Side-chain replacements in a minibinder against cysteine dioxygenase

The target was cysteine dioxygenase from unclassified Betaproteobacteria.

Target sequence: MNPIHPDLAPLARIAKTFSREFRTTGKVTDLGSVLREAVGEKRGWLRAEHRVGDPERYMRHLVYVDPDDDFVITAITWLPEQQSPVHGHYVWCAYGIAEGELTEEQFRAPGALLEPLGTKVLRAGEIADLDLGGPIYHRVSNRSSRPLVSLHVYGVAADRLTTGINRLYAEA

Starting binder sequence: ERRYRPVDRDKPEYQENFRIVSPNGNVLYSRFIRNPDGGASWEFRFRAADEDEFEEVEVEFESDEAAAASFRRGLEAFRELDR

Here is the predicted structure of the unmutated complex.
């Protein structure tokens, strides 16, 4: 078990409490302030290893695995022009920008198909809206000329990281 | 105006990649590949902290559940190398 970086300890503690409250009661504990600190003032966890990208697609760095399998923390490196698919989520999740600039295209689901809703840009130190059961559908991309690092928390066991997070959509 | 429909997870080829660095500097890359015919595989690349070369292993599975269990075992083994 890798020890958690001290700058991430508040995030992990609150994520643990949140995952248990959400699972049992549906009540929402605000993760936002600890996540904002982790991508802002408390970024000591961000090291050269988290800036290693993959030219073929975005690279997920496994930062912390909850020993009870309640959540995972990842850092994701997006090289210029890399993007996610359009997707929603099977599990709760939250993310923020530790370095660089991310474009988030947002979608709504008035029926079975997703439709464009709007676009916003998130910069280092900012966090996105949390997906806590009011579904968020989006595509995220690095439209800049420099690497982007985002920090993510997912309500998923480690052995479900491959197939248990993103619900994928394709152009109709 | 473009619209988007759900993708059937069980049909298209699907990839996810992960990179893990231990406290001692050992590196594990893992790439999960779901095949359109229902199978899955892991590509693992491992490099010890004091070496330049990666060792590679590919393991095939008949189900997502078997592949997922293999990932957990691999992660545990990787972490034990630091002890």
């Amino acid at each position: 078990m890798n020890p958690i970086h001290p700058d991430l300890a508040p995030l992990a503690r609150i994520a643990k409490t949140f995952s248990r409250e959400f699972r049992t009661t549906g009540k929402v504990t605000d993760l936002g302030s600890v996540l904002r600190e982790a991508v802002g003032e408390k970024r000591g966890w961000l090291r050269a290893e988290h800036r290693v990208g993959d030219p073929e697609r975005y690279m997920r760095h496994l930062v912390y695995v909850d020993p009870d399998d309640d959540f995972v923390i990842t850092a994701i490196t997006w090289l210029p022009e890399q993007q996610s698919p359009v997707h929603g989520h099977y599990v709760w999740c939250a993310y923020g920008i530790a370095e660089g600039e991310l474009t988030e295209e947002q979608f709504r689901a008035p029926g079975a198909l997703l439709e464009p809703l709007g676009t916003k840009v998130l910069r280092a130190g900012e966090i996105a809206d949390l997906d806590l059961g009011g579904p968020i559908y989006h595509r995220v991309s690095n439209r800049s000329s420099r690497p982007l690092v985002s920090l993510h928390v997912y309500g998923v066991a480690a052995d479900r990281l491959t197939t248990g997070i993103n619900r994928l959509y394709a152009e109709a | 105006e473009r619209r988007y429909r759900p993708v059937d997870r069980d049909k298209p080829e699907y990839q996810e990649n992960f990179r893990i660095v231990s406290p001692n500097g050992n590196v594990l890359y893992s790439r999960f590949i779901r095949n359109p015919d229902g199978g899955a595989s892991w590509e693992f690349r491992f490099r010890a902290a004091d070496e330049d070369e990666f060792e590679e292993v590919e393991v095939e599975f008949e189900s997502d559940e078997a592949a997922a269990a293999s990932f957990r075992r691999g992660l545990e083994a990787f972490r034990e190398l630091d002890r």

All structures and effects reported here were predicted by computation, and none was measured.

The first design, R9->P/V57->A, outperformed the starting binder in silico. In a binder loop, R9 had touched target Y90 and hydrogen-bonded to the backbone of T163, but it also lay near the positive charge of target R160. Proline made no lasting contact, and binder position 57 made none before or after. Relief of charge repulsion or a stiffer loop may have helped, although the two replacements were not separated. Both were kept.

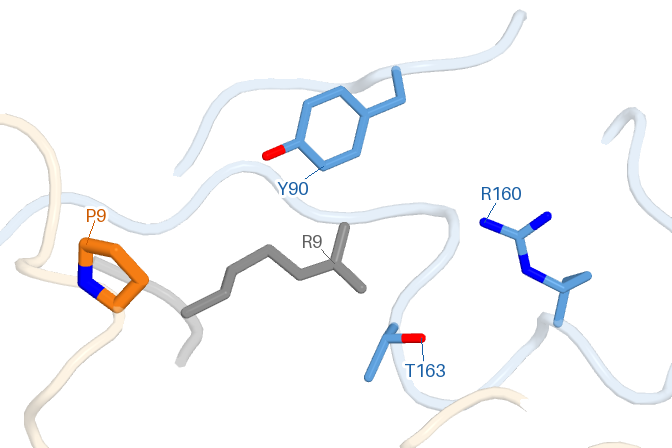
Binder R9->P beside target Y90, R160 and T163, with the old side chain in gray, the new one in orange and target residues in blue. In every panel, a dashed line is a polar contact in that particular model; some don't hold up in repeat predictions, and the text doesn't count them.

With P6->L/F18->I/R79->A, predicted affinity was essentially unchanged. Leucine in the binder's first strand kept the contact with target Y169 and added R167. In the second strand, F18 had rested against target R60, L161 and T162, whereas isoleucine reached only L161. Helix residue A79 grazed target M1. Either the smaller hydrophobic residue at 18 sufficed or gains elsewhere offset it. The replacements were not retained.

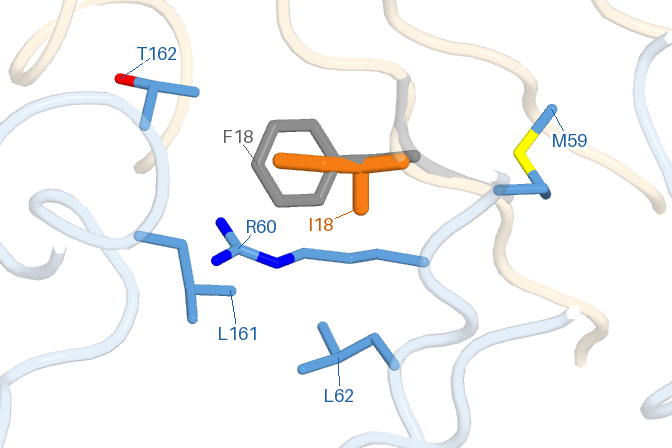
Binder F18->I with target M59, R60, L62, L161 and T162.

R2->T/R5->K/R34->V came out behind the best design so far in the prediction. Threonine still touched target E171 but could not form the salt bridge that binder R2 had made. K5 preserved the backbone hydrogen bond to target A170 and the contact with A172, while V34 gave up only a marginal contact with T163. The lost charge pair was the most evident candidate for the decline, and the design was set aside.

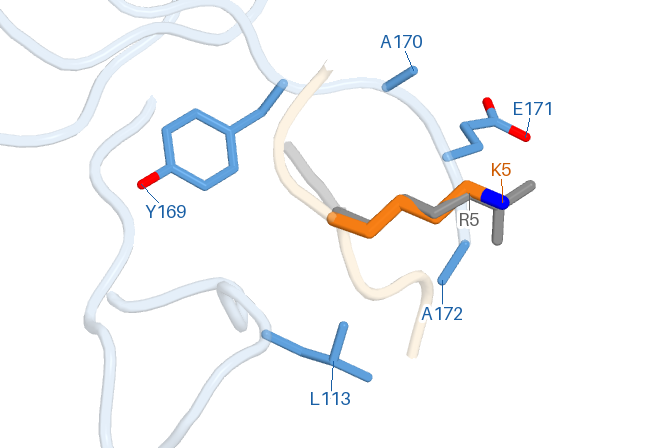
Binder R5->K with target L113, Y169, A170, E171 and A172.

Predicted affinity was much lower for Y4->S/R19->Y/R72->K. Binder Y4, in the first strand, had nestled among target V86, F107, L114, Y169, A170 and E171, hydrogen-bonding to R139 and the L114 backbone. The small serine retained only E171. Y19 kept the second strand's backbone pairing but lost the hydrogen bond to target E49, and K72 in the helix formed its salt bridge with target D69 instead of D159. The binder shifted, and its R3 lost its contacts too. Removing the ring at position 4 probably contributed heavily. None of these replacements was kept.

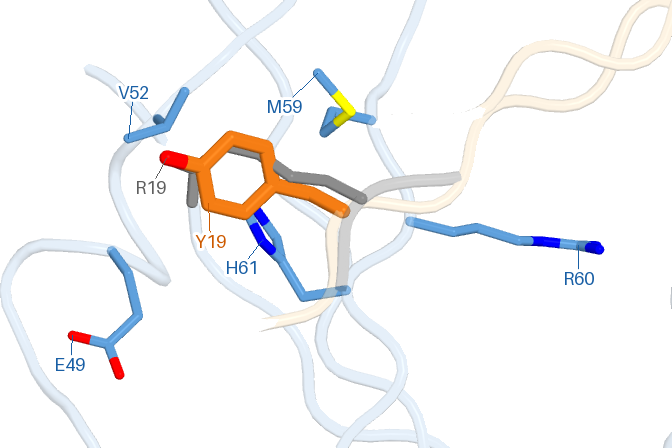
Binder R19->Y with target E49, V52, M59, R60 and H61.

E16->W/F18->N, both in the second strand, also underperformed by a wide margin in silico and was dropped. Binder E16 had hydrogen-bonded to target Y58 and paired with the charge of R60, whereas tryptophan merely lay against T162. The short, polar N18 hardly reached target M59 and R60. Charge complementarity and hydrophobic packing around R60 were thus lost together, and either could have mattered.

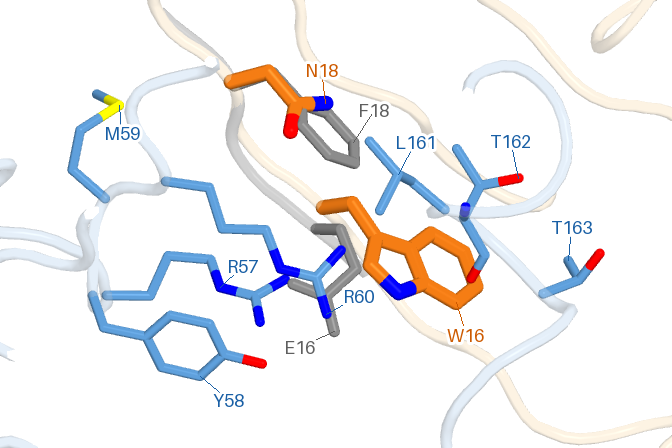
Binder E16->W/F18->N with target R57, Y58, M59, R60, L161, T162 and T163.

The design F18->R/D64->N/R72->E came out far behind in the prediction. Binder R18 gained a hydrogen bond to the target L161 backbone but brought a positive charge next to R60. On the helix, N64 settled against target T163, while E72 turned the salt bridge with D159 into a meeting of negative charges. Repulsion at both sites plausibly outweighed the new contacts, and the design was discarded.

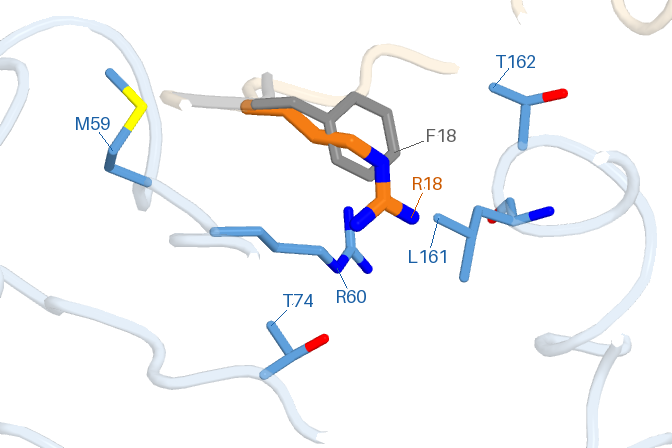
Binder F18->R with target M59, R60, T74, L161 and T162.

E1->M/Q15->I performed on a par with the best design so far in silico. The terminal methionine only brushed target E115 and P116. Like glutamine, I15 lay against target R57 and hydrogen-bonded to it through the binder backbone, which requires no polar side chain. Elsewhere, binder R31 gained a salt bridge with target E56, and binder N17 lost its packing against R57. Neither replacement was carried forward.

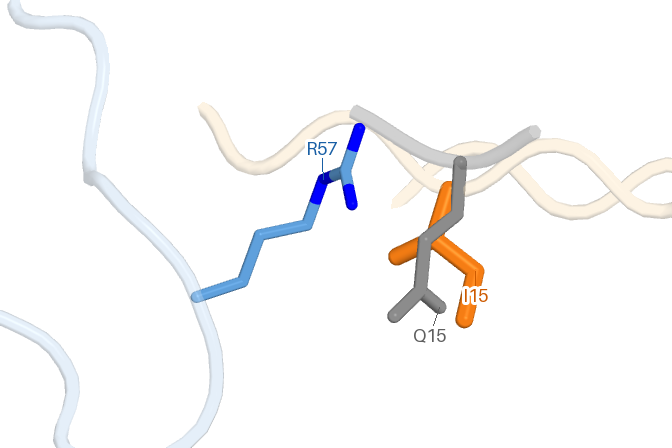
Binder Q15->I with target R57.

For V7->A/Y14->H/Q15->R, predicted affinity was substantially lower. Binder loop residue A7 kept its backbone bond to target L168 but no longer reached A170. At the start of the second strand, H14 still touched target L168 but lost tyrosine's packing and hydrogen bond with T162. R15 kept its backbone bond but stopped packing against target R57, perhaps because both were positive. The cost could not be assigned to one replacement, and all were dropped.

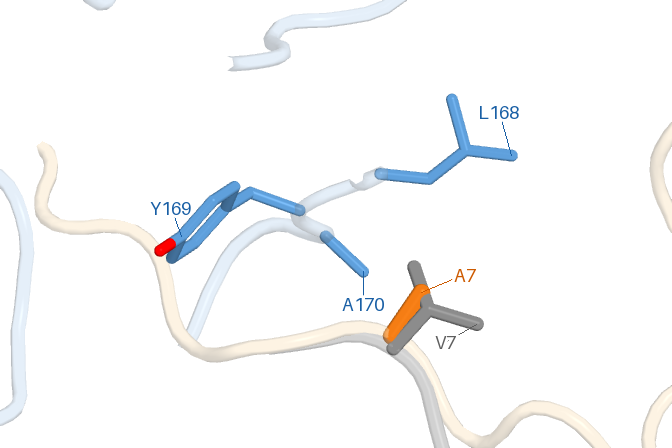
Binder V7->A with target L168, Y169 and A170.

Y4->I/E16->V/R72->Y underperformed severely in silico and was not kept. Although hydrophobic, I4 did not reproduce tyrosine's contacts with target V86, F107 and R139, and its backbone bonded to A112 rather than L114. V16 and Y72 still touched target R60 and D159, respectively, but neither could form a salt bridge. Nonpolar contact was apparently a poor substitute for this combination of aromatic fit and charge pairing.

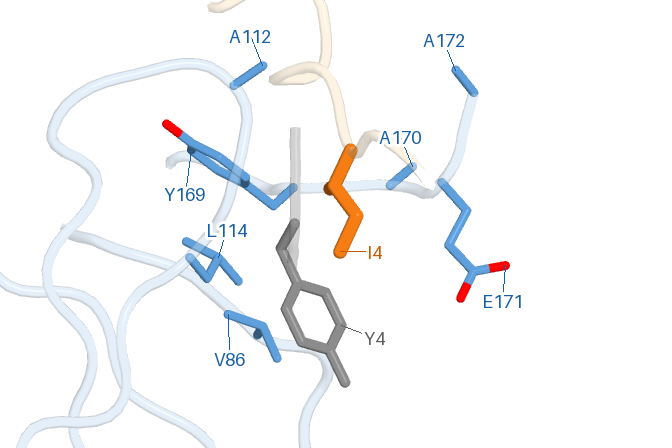
Binder Y4->I with target V86, A112, L114, Y169, A170, E171 and A172.

R3->A/E13->V gave lower predicted affinity than the best design so far. In the binder's N-terminal loop, alanine retained the contact with target L113 and the backbone bond to A172, but lost arginine's packing and salt bridge with E115. Binder position 13 had no persistent contact in either form, so the loss at E115 was the likelier cause. The previous residues were kept.

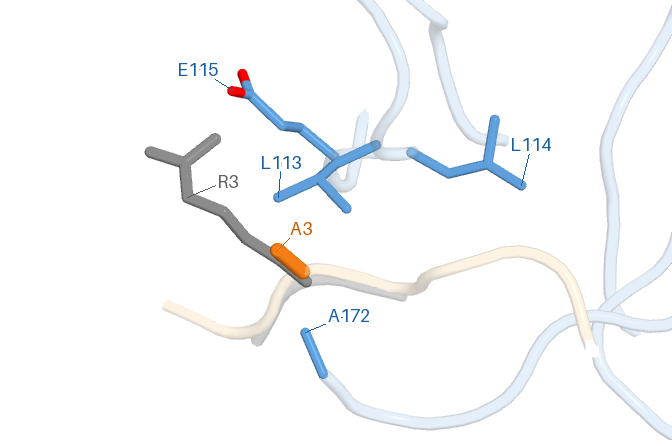
Binder R3->A with target L113, L114, E115 and A172.

V7->A/Y14->Q/G74->A came out ahead in the prediction and became the best design so far. Binder A7 again held its backbone bond to target L168, suggesting that alanine alone had not caused the earlier decline. Unlike histidine, Q14 preserved the hydrogen bond to the target T162 backbone while also touching L168. A74 made no stable target contact, although alanine generally supports a helix better than glycine. The contacts themselves did not explain the gain.

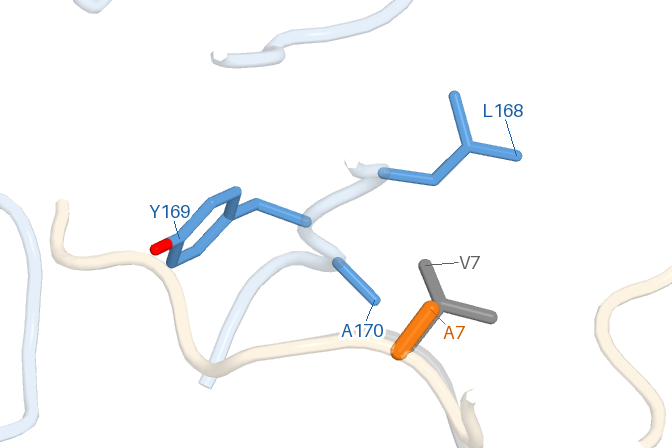
Binder V7->A with target L168, Y169 and A170.

Predicted affinity was far lower after P23->A/F32->T. Binder loop position 23 only skimmed the target's N-terminus with either residue. In the third strand, F32 had covered target T162 and T163, but threonine reached only T162. Hydrogen bonds from binder Q14 to target T162 and from binder N17 to target R60 also disappeared. The ring may have supported the neighbouring strand, or the proline may have shaped the loop. Both replacements were discarded.

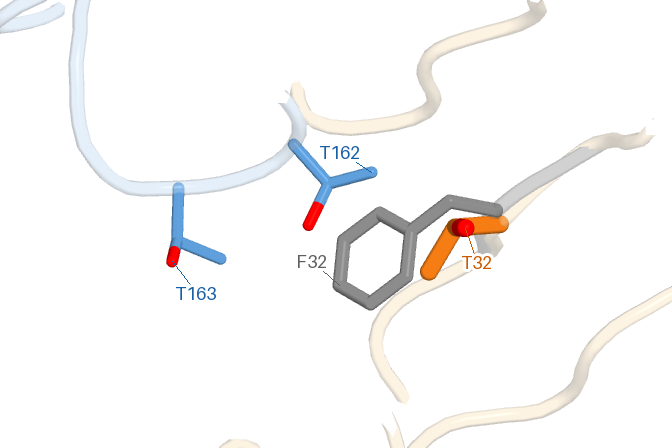
Binder F32->T with target T162 and T163.

F18->L/R19->F fell well behind in the prediction and was dropped. Binder L18 lost target L62 and L161 while gaining Y58. F19 lost the backbone-directed bonds to target E49 and L62 and moved towards D54, E56 and R57. The binder was displaced, and its Q14 no longer bonded to target T162. Since isoleucine had been tolerated at 18, and both designs with an aromatic residue at 19 had shifted, the loss of R19 was suspect, though never tested alone.

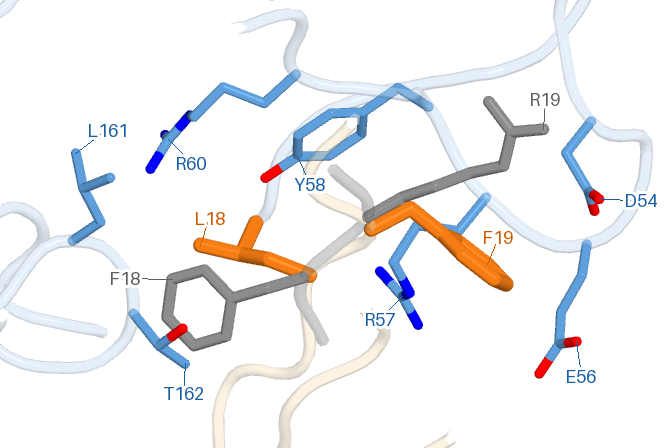
Binder F18->L/R19->F, with the old binder laid onto the new pose, beside target D54, E56, R57, Y58, R60, L161 and T162.

Q15->I/R79->A outperformed the best design so far in silico, and both replacements were adopted. Binder I15 kept the packing and backbone bond with target R57, binder N17 regained its contact with that residue, and A79 lightly touched target M1. These small differences hardly accounted for the gain. Each replacement had earlier appeared in a design with unchanged predicted affinity, so the benefit may have depended on the surrounding sequence.

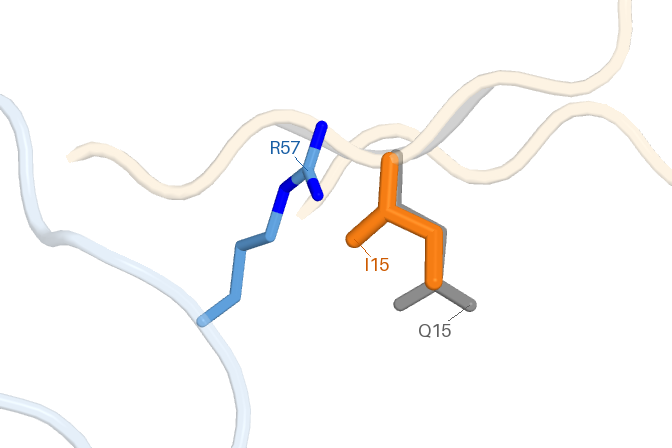
Binder Q15->I with target R57.

With Y4->N/Q14->F, predicted affinity was markedly lower. Binder N4 hydrogen-bonded to the backbone at target V86 and Y169 but gave up tyrosine's contacts with F107, L114 and R139. F14, which has no side-chain hydrogen-bonding group, left target T162 and L168 for E56 and R57. Binder residues 1 to 3 lost contacts as well, suggesting that the N-terminal segment had loosened. The design was not retained.

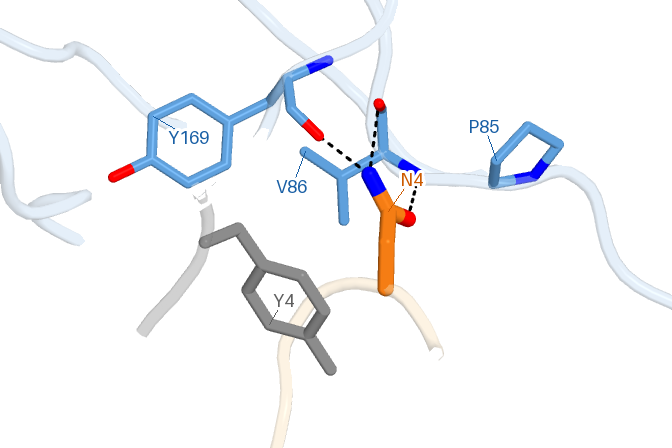
Binder Y4->N, with the old binder laid onto the new pose, beside target P85, V86 and Y169.

R2->K/I20->V came out level with the best design so far in the prediction and was not adopted. Binder K2 maintained the salt bridge with target E171 that threonine had lost, consistent with charge mattering more than the particular side chain. V20 still touched target L62, although binder F18 no longer did.

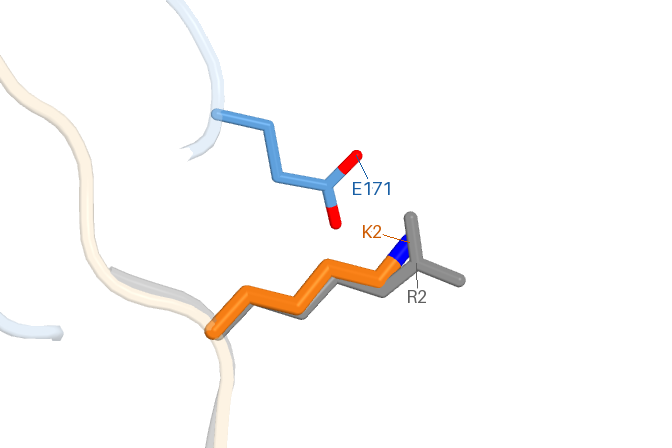
Binder R2->K with target E171.

The best design overall combined V7->A/R9->P/Y14->Q/Q15->I/V57->A/G74->A/R79->A. It far outperformed the starting binder in silico, and its interface was modelled with confidence.

Final binder sequence: ERRYRPADPDKPEQIENFRIVSPNGNVLYSRFIRNPDGGASWEFRFRAADEDEFEEAEVEFESDEAAAASFRRALEAFAELDR

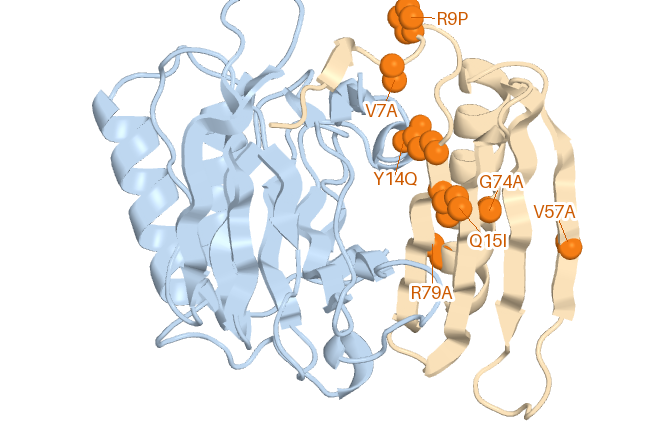
The whole final complex, with the target in pale blue, the binder in pale orange and side chains that differ from the start as orange spheres.

Taken together, the predictions favored a binder whose backbone paired with target L168 and A170 through residues 7 and 5, and with target R60 and L62 through residues 17 and 19. Because replacements were always combined, the side-chain preferences remain inferences. The favored designs kept tyrosine at binder position 4, against target V86, F107, L114 and R139, and arginine at 19, reaching target E49. They had a hydrophobic residue at 18 near target L161, phenylalanine at 32 over target T162 and T163, and tyrosine or glutamine at 14 bonding to T162. They also matched charges, with arginine or lysine at binder position 2 for target E171, arginine at 3 near E115, glutamate at 16 for R60 and arginine at 72 for D159. Binder positions 7 and 15, which bonded through the backbone, accepted alanine and isoleucine, respectively. The predictions disfavored designs that shrank binder Y4 or F32, put an aromatic ring at 19 or a polar residue at 18, removed salt bridges, or set like charges beside target R57, R60, D159 or R160.